The starting design is a 91-residue minibinder that rests two of its helices against a HEAT repeat domain-containing protein from Pseudonocardiaceae.

Target sequence: MTADPAWARLVRAEHDYLVARQEILDADPVATLRAVFASGRDQRTALRLLDGLAAGRPDLVVALLPEVFEAALSLEKDGMLARQLLARLTGPERDQALEPLVAGQIGDPDPERWAELRALATLLEELGRLDLLERLKDAVRDSPSEDLRDIAEDFPEMTDD

Starting design: SAAVAFLRGLIEYIRSYEEEKFVRLLEIVLDSVKRDLEETGAEELDEEDAELTYGNAEIVAKWFSRRQKRKYGIDVPDSVKAKMNYLKENN

Predicted starting complex, target first:
């Protein structure tokens, strides 16, 4: 064990990570993370940091919910991380912060963002927000875009006749 | 790369059903994998990245199966489910 230099490097990296994380937390973590998401760089690192803090600091994840939500609309690996992070949060604060973000996506649905809106439908289904899923489906059901109409068709209704 | 081969196989399979919409979604997943491999110079994804990739691919495969049932009255054939499981297990 102590003769394995890779293990020693791992232990050192864990220490350095925890020190840097605490420095971020001691300053202004919301501003720092918001800037990281805005830069378009290191989004995966920001998501992993928030995931590791979700149990102890759910307030940070809720504060960054707009950024996590936008990442969750992707089928790239960052999108899976973002959707998993949102699913780990339960409770009214997540749901309250989520609703205006969803409303913003469905208020004027863009046919060129059909893949993102389809990912949104999946997210809402995974979070159990079938009420919001139904609002999305209603918003696209009569669209001139086949790609948007398909969302309403491909995500079955949970309503009785 | 095993993930690239898996995704190309799944894309080819779904393309044979003329479901180009789901092909386009899987190409987004594939492009993400190619970008990661180019950035790292690696031949394979690490295990966590592979699991995230397969998770996204599974979502698209479920959408495909759901559409086959809704639009054409076709239950997902055993061969589709078996092919997806085989490709996941043999990557």
């Amino acid at each position: 064990m102590t003769a394995d230099p890779a293990w020693a490097r791992l232990v050192r990296a864990e220490h350095d990570y925890l020190v840097a994380r605490q420095e971020i937390l001691d300053a202004d973590p919301v501003a720092t993370l918001r800037a990281v998401f805005a830069s378009g760089r290191d989004q995966r690192t920001a998501l992993r940091l928030l995931d590791g803090l979700a149990a102890g600091r759910p307030d940070l994840v809720v504060a960054l919910l707009p950024e996590v939500f936008e990442a969750a609309l992707s089928l790239e690996k960052d999108g899976m991380l973002a959707r998993q992070l949102l699913a780990r949060l339960t409770g009214p604060e997540r749901d309250q912060a989520l609703e205006p973000l969803v409303a913003g996506q469905i208020g004027d649905p863009d046919p060129e963002r059909w893949a993102e809106l389809r990912a949104l439908a999946t997210l809402l289904e995974e979070l159990g927000r079938l009420d919001l899923l139904e609002r999305l489906k209603d918003a696209v059901r009569d669209s001139p875009s086949e790609d948007l109409r398909d969302i309403a068709e491909d995500f079955p209704e949970m309503t009785d006749d | 790369s095993a993930a690239v081969a898996f995704l190309r196989g799944l894309i080819e399979y779904i393309r044979s059903y003329e479901e180009e919409k789901f092909v386009r979604l899987l190409e987004i997943v594939l492009d993400s994998v190619k970008r990661d491999l180019e950035e790292t110079g690696a031949e394979e994804l690490d295990e966590e990245d592979a699991e995230l990739t397969y998770g996204n691919a599974e979502i698209v495969a479920k959408w495909f199966s759901r559409r086959q049932k809704r639009k054409y009255g076709i239950d997902v054939p055993d061969s589709v489910k078996a092919k997806m499981n085989y490709l996941k297990e043999n990557n």

On the binder's second helix, K21 and R24 pair with target D147, L25 lies against target L75, W114 and A115, and D36 pairs with target R44 and K77. On the third, L52 nestles among target K77, M80 and L81, W63 covers target L75, R118, T122 and F155, and R67 pairs with target D150 and D154.

All structures here, and every gain or loss in binding, come from computation and have no experimental confirmation. Each variant changes the binder and is compared with the incumbent, the best design so far.

## Positions 48 and 56

What happens with E48->L and N56->G? The variant scores above the starting design and becomes the incumbent. Position 48 gives up its salt bridge to target R48. Glycine drops N56's hydrogen bonds to target R83 and the backbone of L75 and E76, while binder I59 gains contact with target L75. Removing a side chain may let the helix settle closer, though neither change is tested alone.

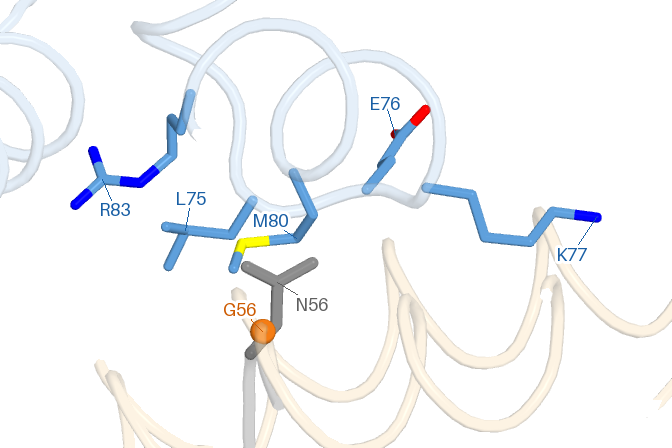
N56->G beside target L75, E76, K77, M80 and R83, with the old side chain gray, the new one orange and target residues blue. Only one of the repeated predictions is pictured each time, with dashes for its possible hydrogen bonds; only those that persist from model to model count as bonds in the text.

## Position 67

How does R67->E fare? It is predicted to diminish binding sharply. Arginine forms a salt bridge with target D150, despite lying near the positive R118, whereas glutamate finds no lasting partner. The target's acidic patch probably repels the new negative charge.

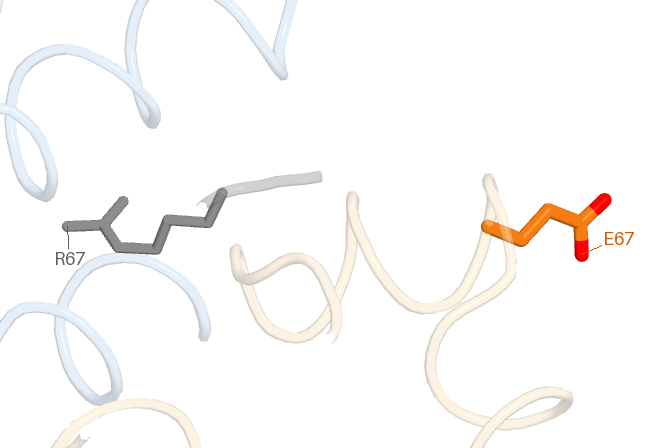
R67->E, with the old binder laid onto the new pose and no target residue near enough to draw.

## Positions 29 and 52

What do V29->L and L52->V do? Together they are predicted to be deleterious. L29 reaches target E76, but the shorter V52 loses target L81, keeping only K77 and M80. Poorer filling of that patch may contribute.

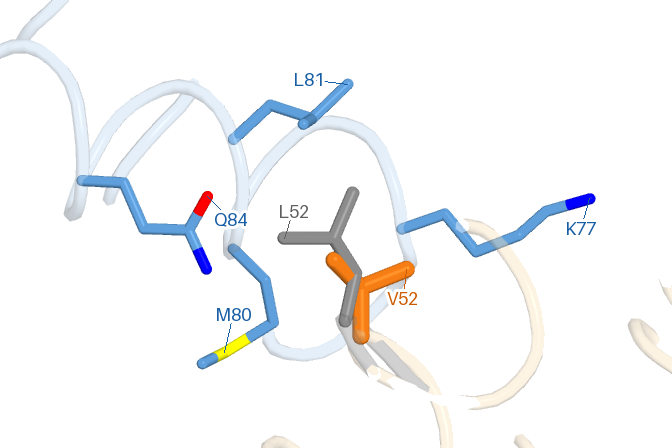
L52->V with target K77, M80, L81 and Q84.

## Position 66

Does R66->Q make a difference? It is predicted to be neutral, so the incumbent stays. Arginine pairs with target E125, hydrogen-bonds to the D154 backbone and leans on F155, while glutamine only grazes the surface. Those contacts apparently add little, perhaps because exposed polar groups are nearly as well served by water.

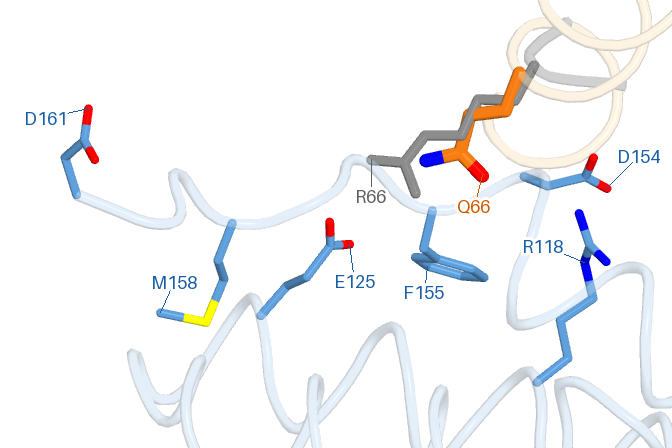
R66->Q with target R118, E125, D154, F155, M158 and D161.

## Positions 22 and 53

What follows from F22->L and T53->V? The variant scores level with the incumbent and is set aside. F22's contacts with target W114 and R118 disappear, as does T53's light touch on target K77. Neither position seems to bear much of the load.

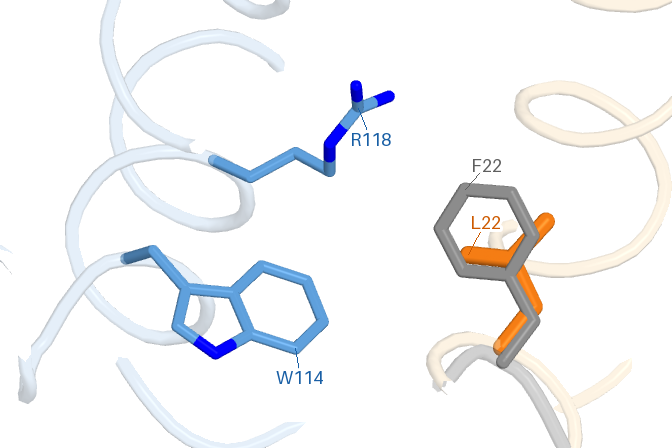
F22->L with target W114 and R118.

## Positions 32, 59 and 69

How do S32->T, I59->K and K69->R perform together? They score far below the incumbent. Lysine at 59 gains a salt bridge to target E157 but abandons L75 and M80, and binder W63 loses its hydrogen bond to target T122. T32 loosens from target E76, and position 69 stays uninvolved. Putting a charge on a hydrophobic patch is a plausible cost.

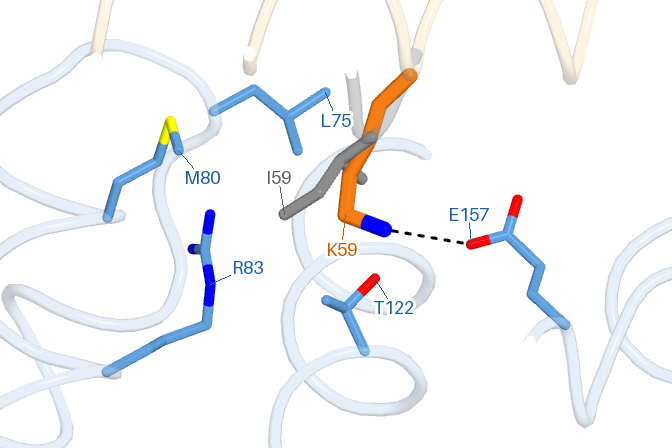
I59->K with target L75, M80, R83, T122 and E157.

## Positions 52 and 70

What about L52->I with R70->I? The pair is predicted to diminish binding. I52 keeps leucine's three target partners, position 70 moves from target E153 to D154 and P156, and binder I59 loses target L75. The contacts offer no clear explanation, though isoleucine branches near the backbone and suits helices less well than leucine.

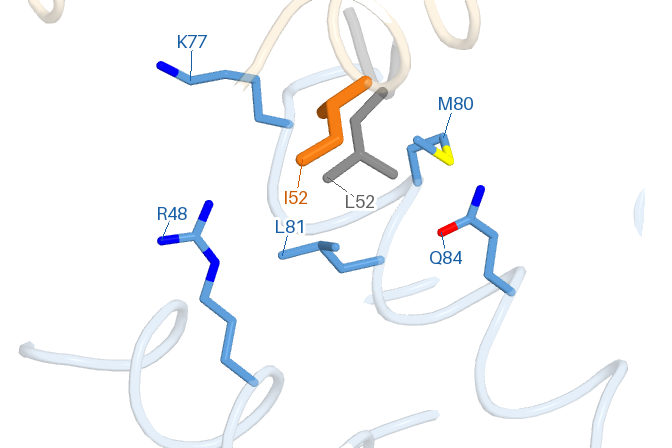
L52->I with target R48, K77, M80, L81 and Q84.

## Positions 25 and 59

What is the effect of L25->M and I59->F? The variant scores below the incumbent. M25 still meets target W114 and A115, and F59 still meets target L75, M80 and T122, but binder I28 and S32 lose target E76. The different shapes may nudge the second helix away from that loop.

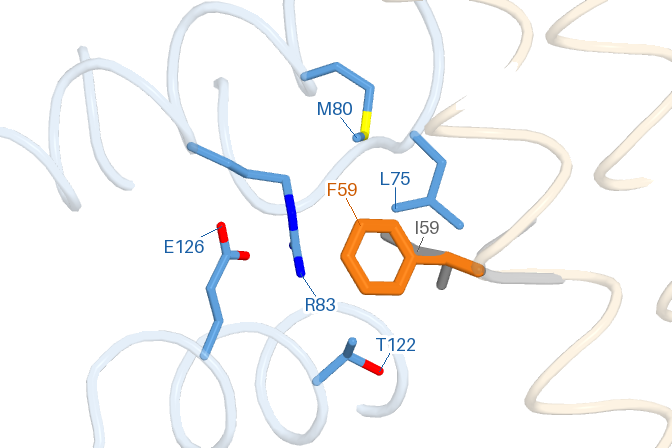
I59->F with target L75, M80, R83, T122 and E126.

## Positions 29, 60 and 63

Where do V29->A, V60->H and W63->S lead? They are predicted to be strongly deleterious. Serine hydrogen-bonds to target R118 but gives up tryptophan's contacts with L75, A119, T122 and F155. Positions 29 and 60 lose their faint contact with target L75. Serine may be too short here, although the three effects cannot be separated.

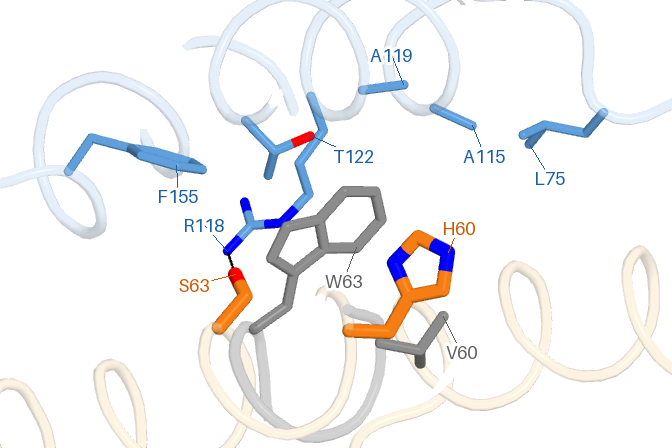
W63->S and V60->H with target L75, A115, R118, A119, T122 and F155.

## Position 28

How does I28->H compare? It is predicted to be neutral and is not kept. Isoleucine rests on target E76, histidine merely brushes it, and binder S32 also loses that contact. Close packing on this glutamate appears dispensable.

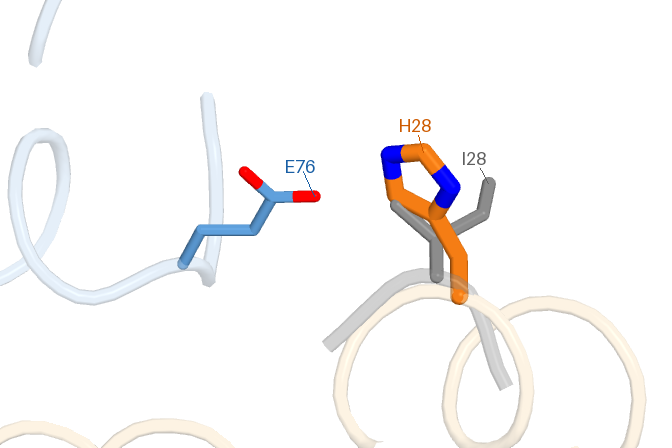
I28->H with target E76.

## Position 63

What does W63->Q do alone? It is predicted to boost binding, and this variant becomes the incumbent. Glutamine lets go of target L75 and A119, but still touches R118 and F155, keeps the hydrogen bond to T122 and adds one to R118. Binder R24 also gains a salt bridge to target D147. An amide, able to donate and accept hydrogen bonds, seems to suit this partly polar site better than a bulky ring.

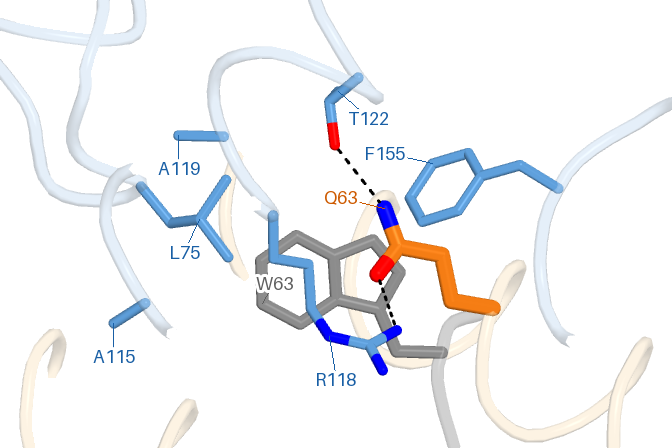
W63->Q with target L75, A115, R118, A119, T122 and F155.

## Positions 21 and 49

What comes of K21->Y and D49->W? The variant scores far below the incumbent, and its placement on the target is too uncertain to read new contacts. In the incumbent, K21 pairs with target D147 and D150, and D49 with target R44 and R48. Aromatic rings cannot supply those charges, so two anchors may be lost at once.

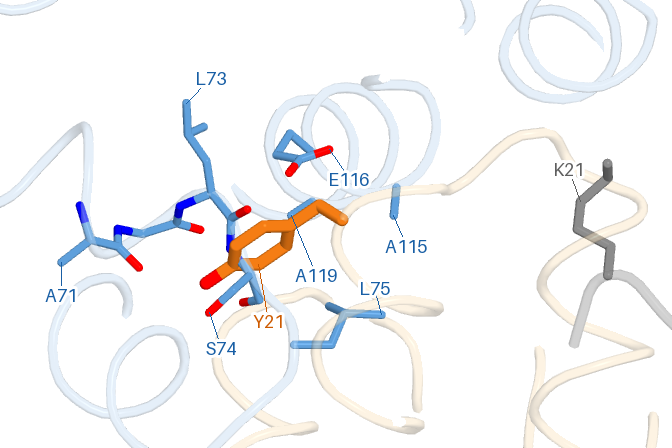
K21->Y, with the variant laid onto the earlier design's pose, near target L75, A115, E116 and A119.

## Positions 25, 52 and 59

How do L25->N, L52->A and I59->L fare? Predicted binding is greatly diminished. N25 loses target A115 and R118, A52 loses target L81, and L59 trades target M80 for L75. Binder R24's salt bridge to target D147 also goes. Thinning the hydrophobic contact on both helices is a likely cause.

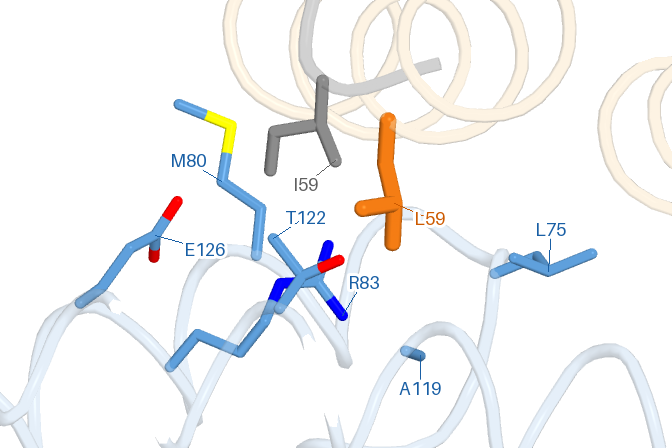
I59->L with target L75, M80, R83, A119, T122 and E126.

## Positions 36 and 56

What happens with D36->N and G56->P? The combination is predicted to be highly deleterious. Position 36 exchanges salt bridges to target R44 and K77 for a hydrogen bond to R44, and binder D49 loses its bridge to that arginine. Proline presses on target E76, K77 and M80, but lacks the backbone NH a helix needs. Lost charge and helix distortion could both matter.

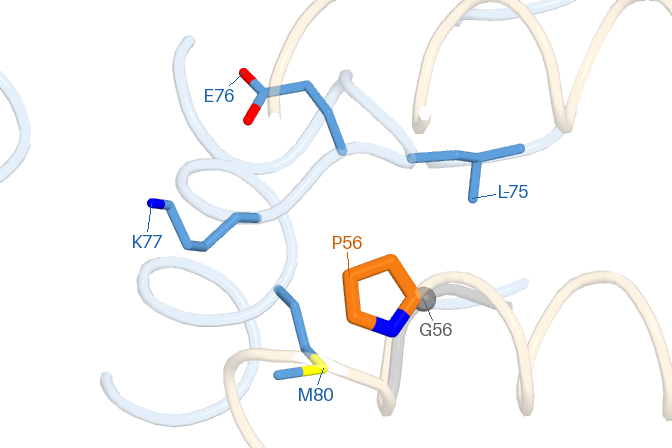
G56->P with target L75, E76, K77 and M80.

## Positions 28, 29 and 70

What do I28->P, V29->A and R70->K bring? This variant scores below the incumbent. P28 touches target E76, A29 loses target L75, and K70 keeps a hydrogen bond to the target backbone at E153 but not F155. These modest losses may be compounded by proline straining the second helix.

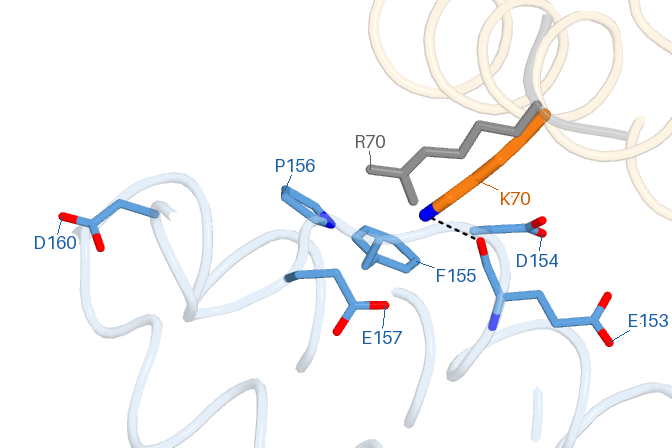
R70->K with target E153, D154, F155, P156, E157 and D160.

## Position 63 again

What is the result of Q63->G? It is predicted to diminish binding severely. Glutamine's hydrogen bonds to target R118 and T122 vanish, along with its contact with F155, and glycine replaces none of them. This lone change suggests that the position needs a side chain able to reach the target, and glycine may also weaken the helix.

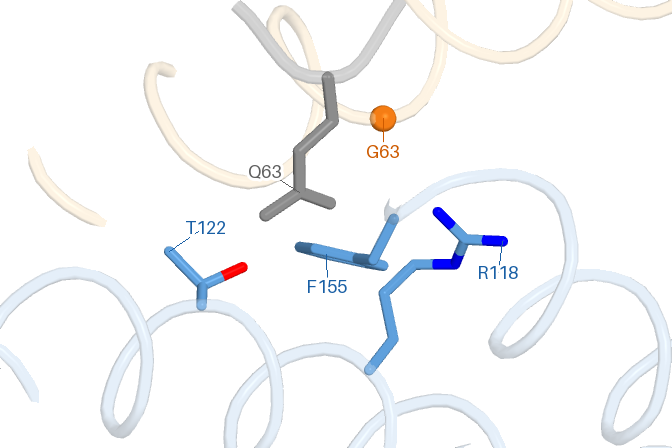
Q63->G with target R118, T122 and F155.

## Positions 22, 52 and 67

How do F22->Y, L52->Y and R67->N compare? They score far below the incumbent. The tyrosines add hydrogen bonds, Y22 to target D154 and Y52 to target Q84, but N67 loses the salt bridges to target D150 and D154 and hardly reaches that patch. This loss, or crowding at 52, may outweigh the new bonds.

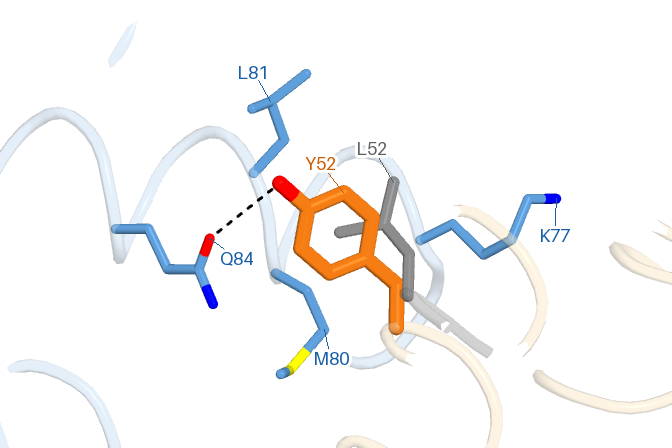
L52->Y with target K77, M80, L81 and Q84.

## Positions 32, 63 and 67

What about S32->K, Q63->N and R67->H? The set is predicted to be beneficial and becomes the incumbent. K32 keeps target E76 and adds a salt bridge to D78, despite the nearby positive K77. N63 retains the hydrogen bond to target R118 while losing T122 and F155. H67 gives up its salt bridges but still lies against target D150 and D154, hydrogen-bonding to the latter, and no longer sets an arginine beside target R118. The new bridge or reduced repulsion could explain the gain, but no change is isolated.

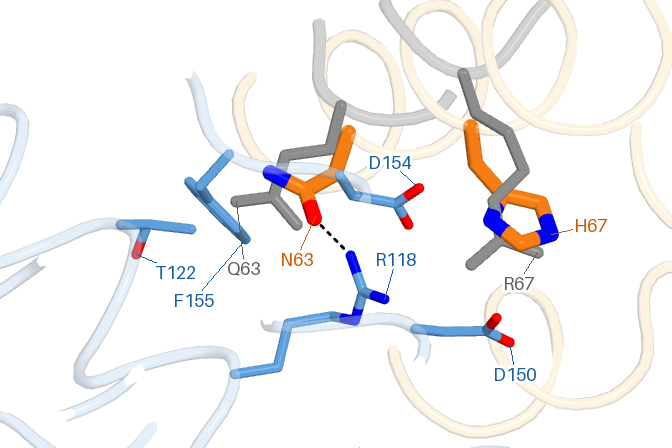
R67->H and Q63->N with target R118, T122, D150, D154 and F155.

## The overall best

This last variant is the best design. It scores far above the start, has a confidently predicted interface, and carries S32->K, E48->L, N56->G, W63->N and R67->H.

Final design: SAAVAFLRGLIEYIRSYEEEKFVRLLEIVLDKVKRDLEETGAEELDELDAELTYGGAEIVAKNFSRHQKRKYGIDVPDSVKAKMNYLKENN

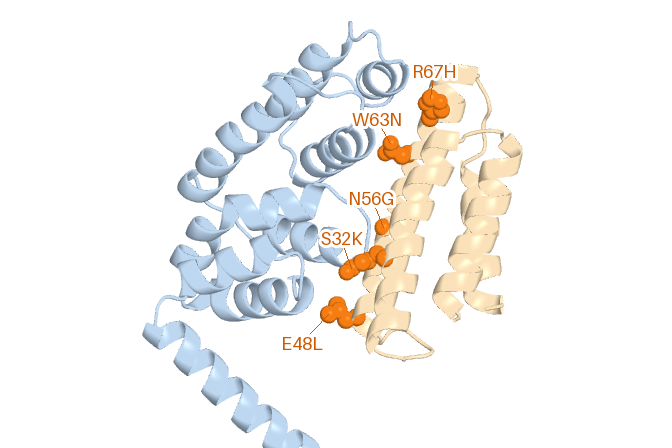
The whole final complex, with the target pale blue, the binder pale orange and side chains that differ from the start as orange spheres.

## What this target wants

The predictions favor a hydrophobic center: binder L25 on target W114 and A115, L52 on target K77, M80 and L81, and I59 on target L75, M80 and T122. Every variant altering these positions scores lower, though always with several changes at once. The clearest single-change evidence is at binder 63, where an amide bonding to target R118 is favored: glutamine beats tryptophan and glycine, and asparagine serves in the best design.

Around that center, the predictions favor complementary charges, with binder K21 facing target D147 and D150, binder D36 and D49 facing the target's R44 and K77 patch, and binder K32 facing target D78. Binder 67 suits arginine or histidine that reaches the target's aspartates. L48 and G56 are favored as a pair, while binder 22, 28, 53 and 66 tolerate the substitutions tried.

The predictions argue against an acid at 67 or glycine at 63 and, less directly, against prolines within the helices, charged or shortened side chains in the hydrophobic center, and aromatic rings in place of the charges at 21 and 49.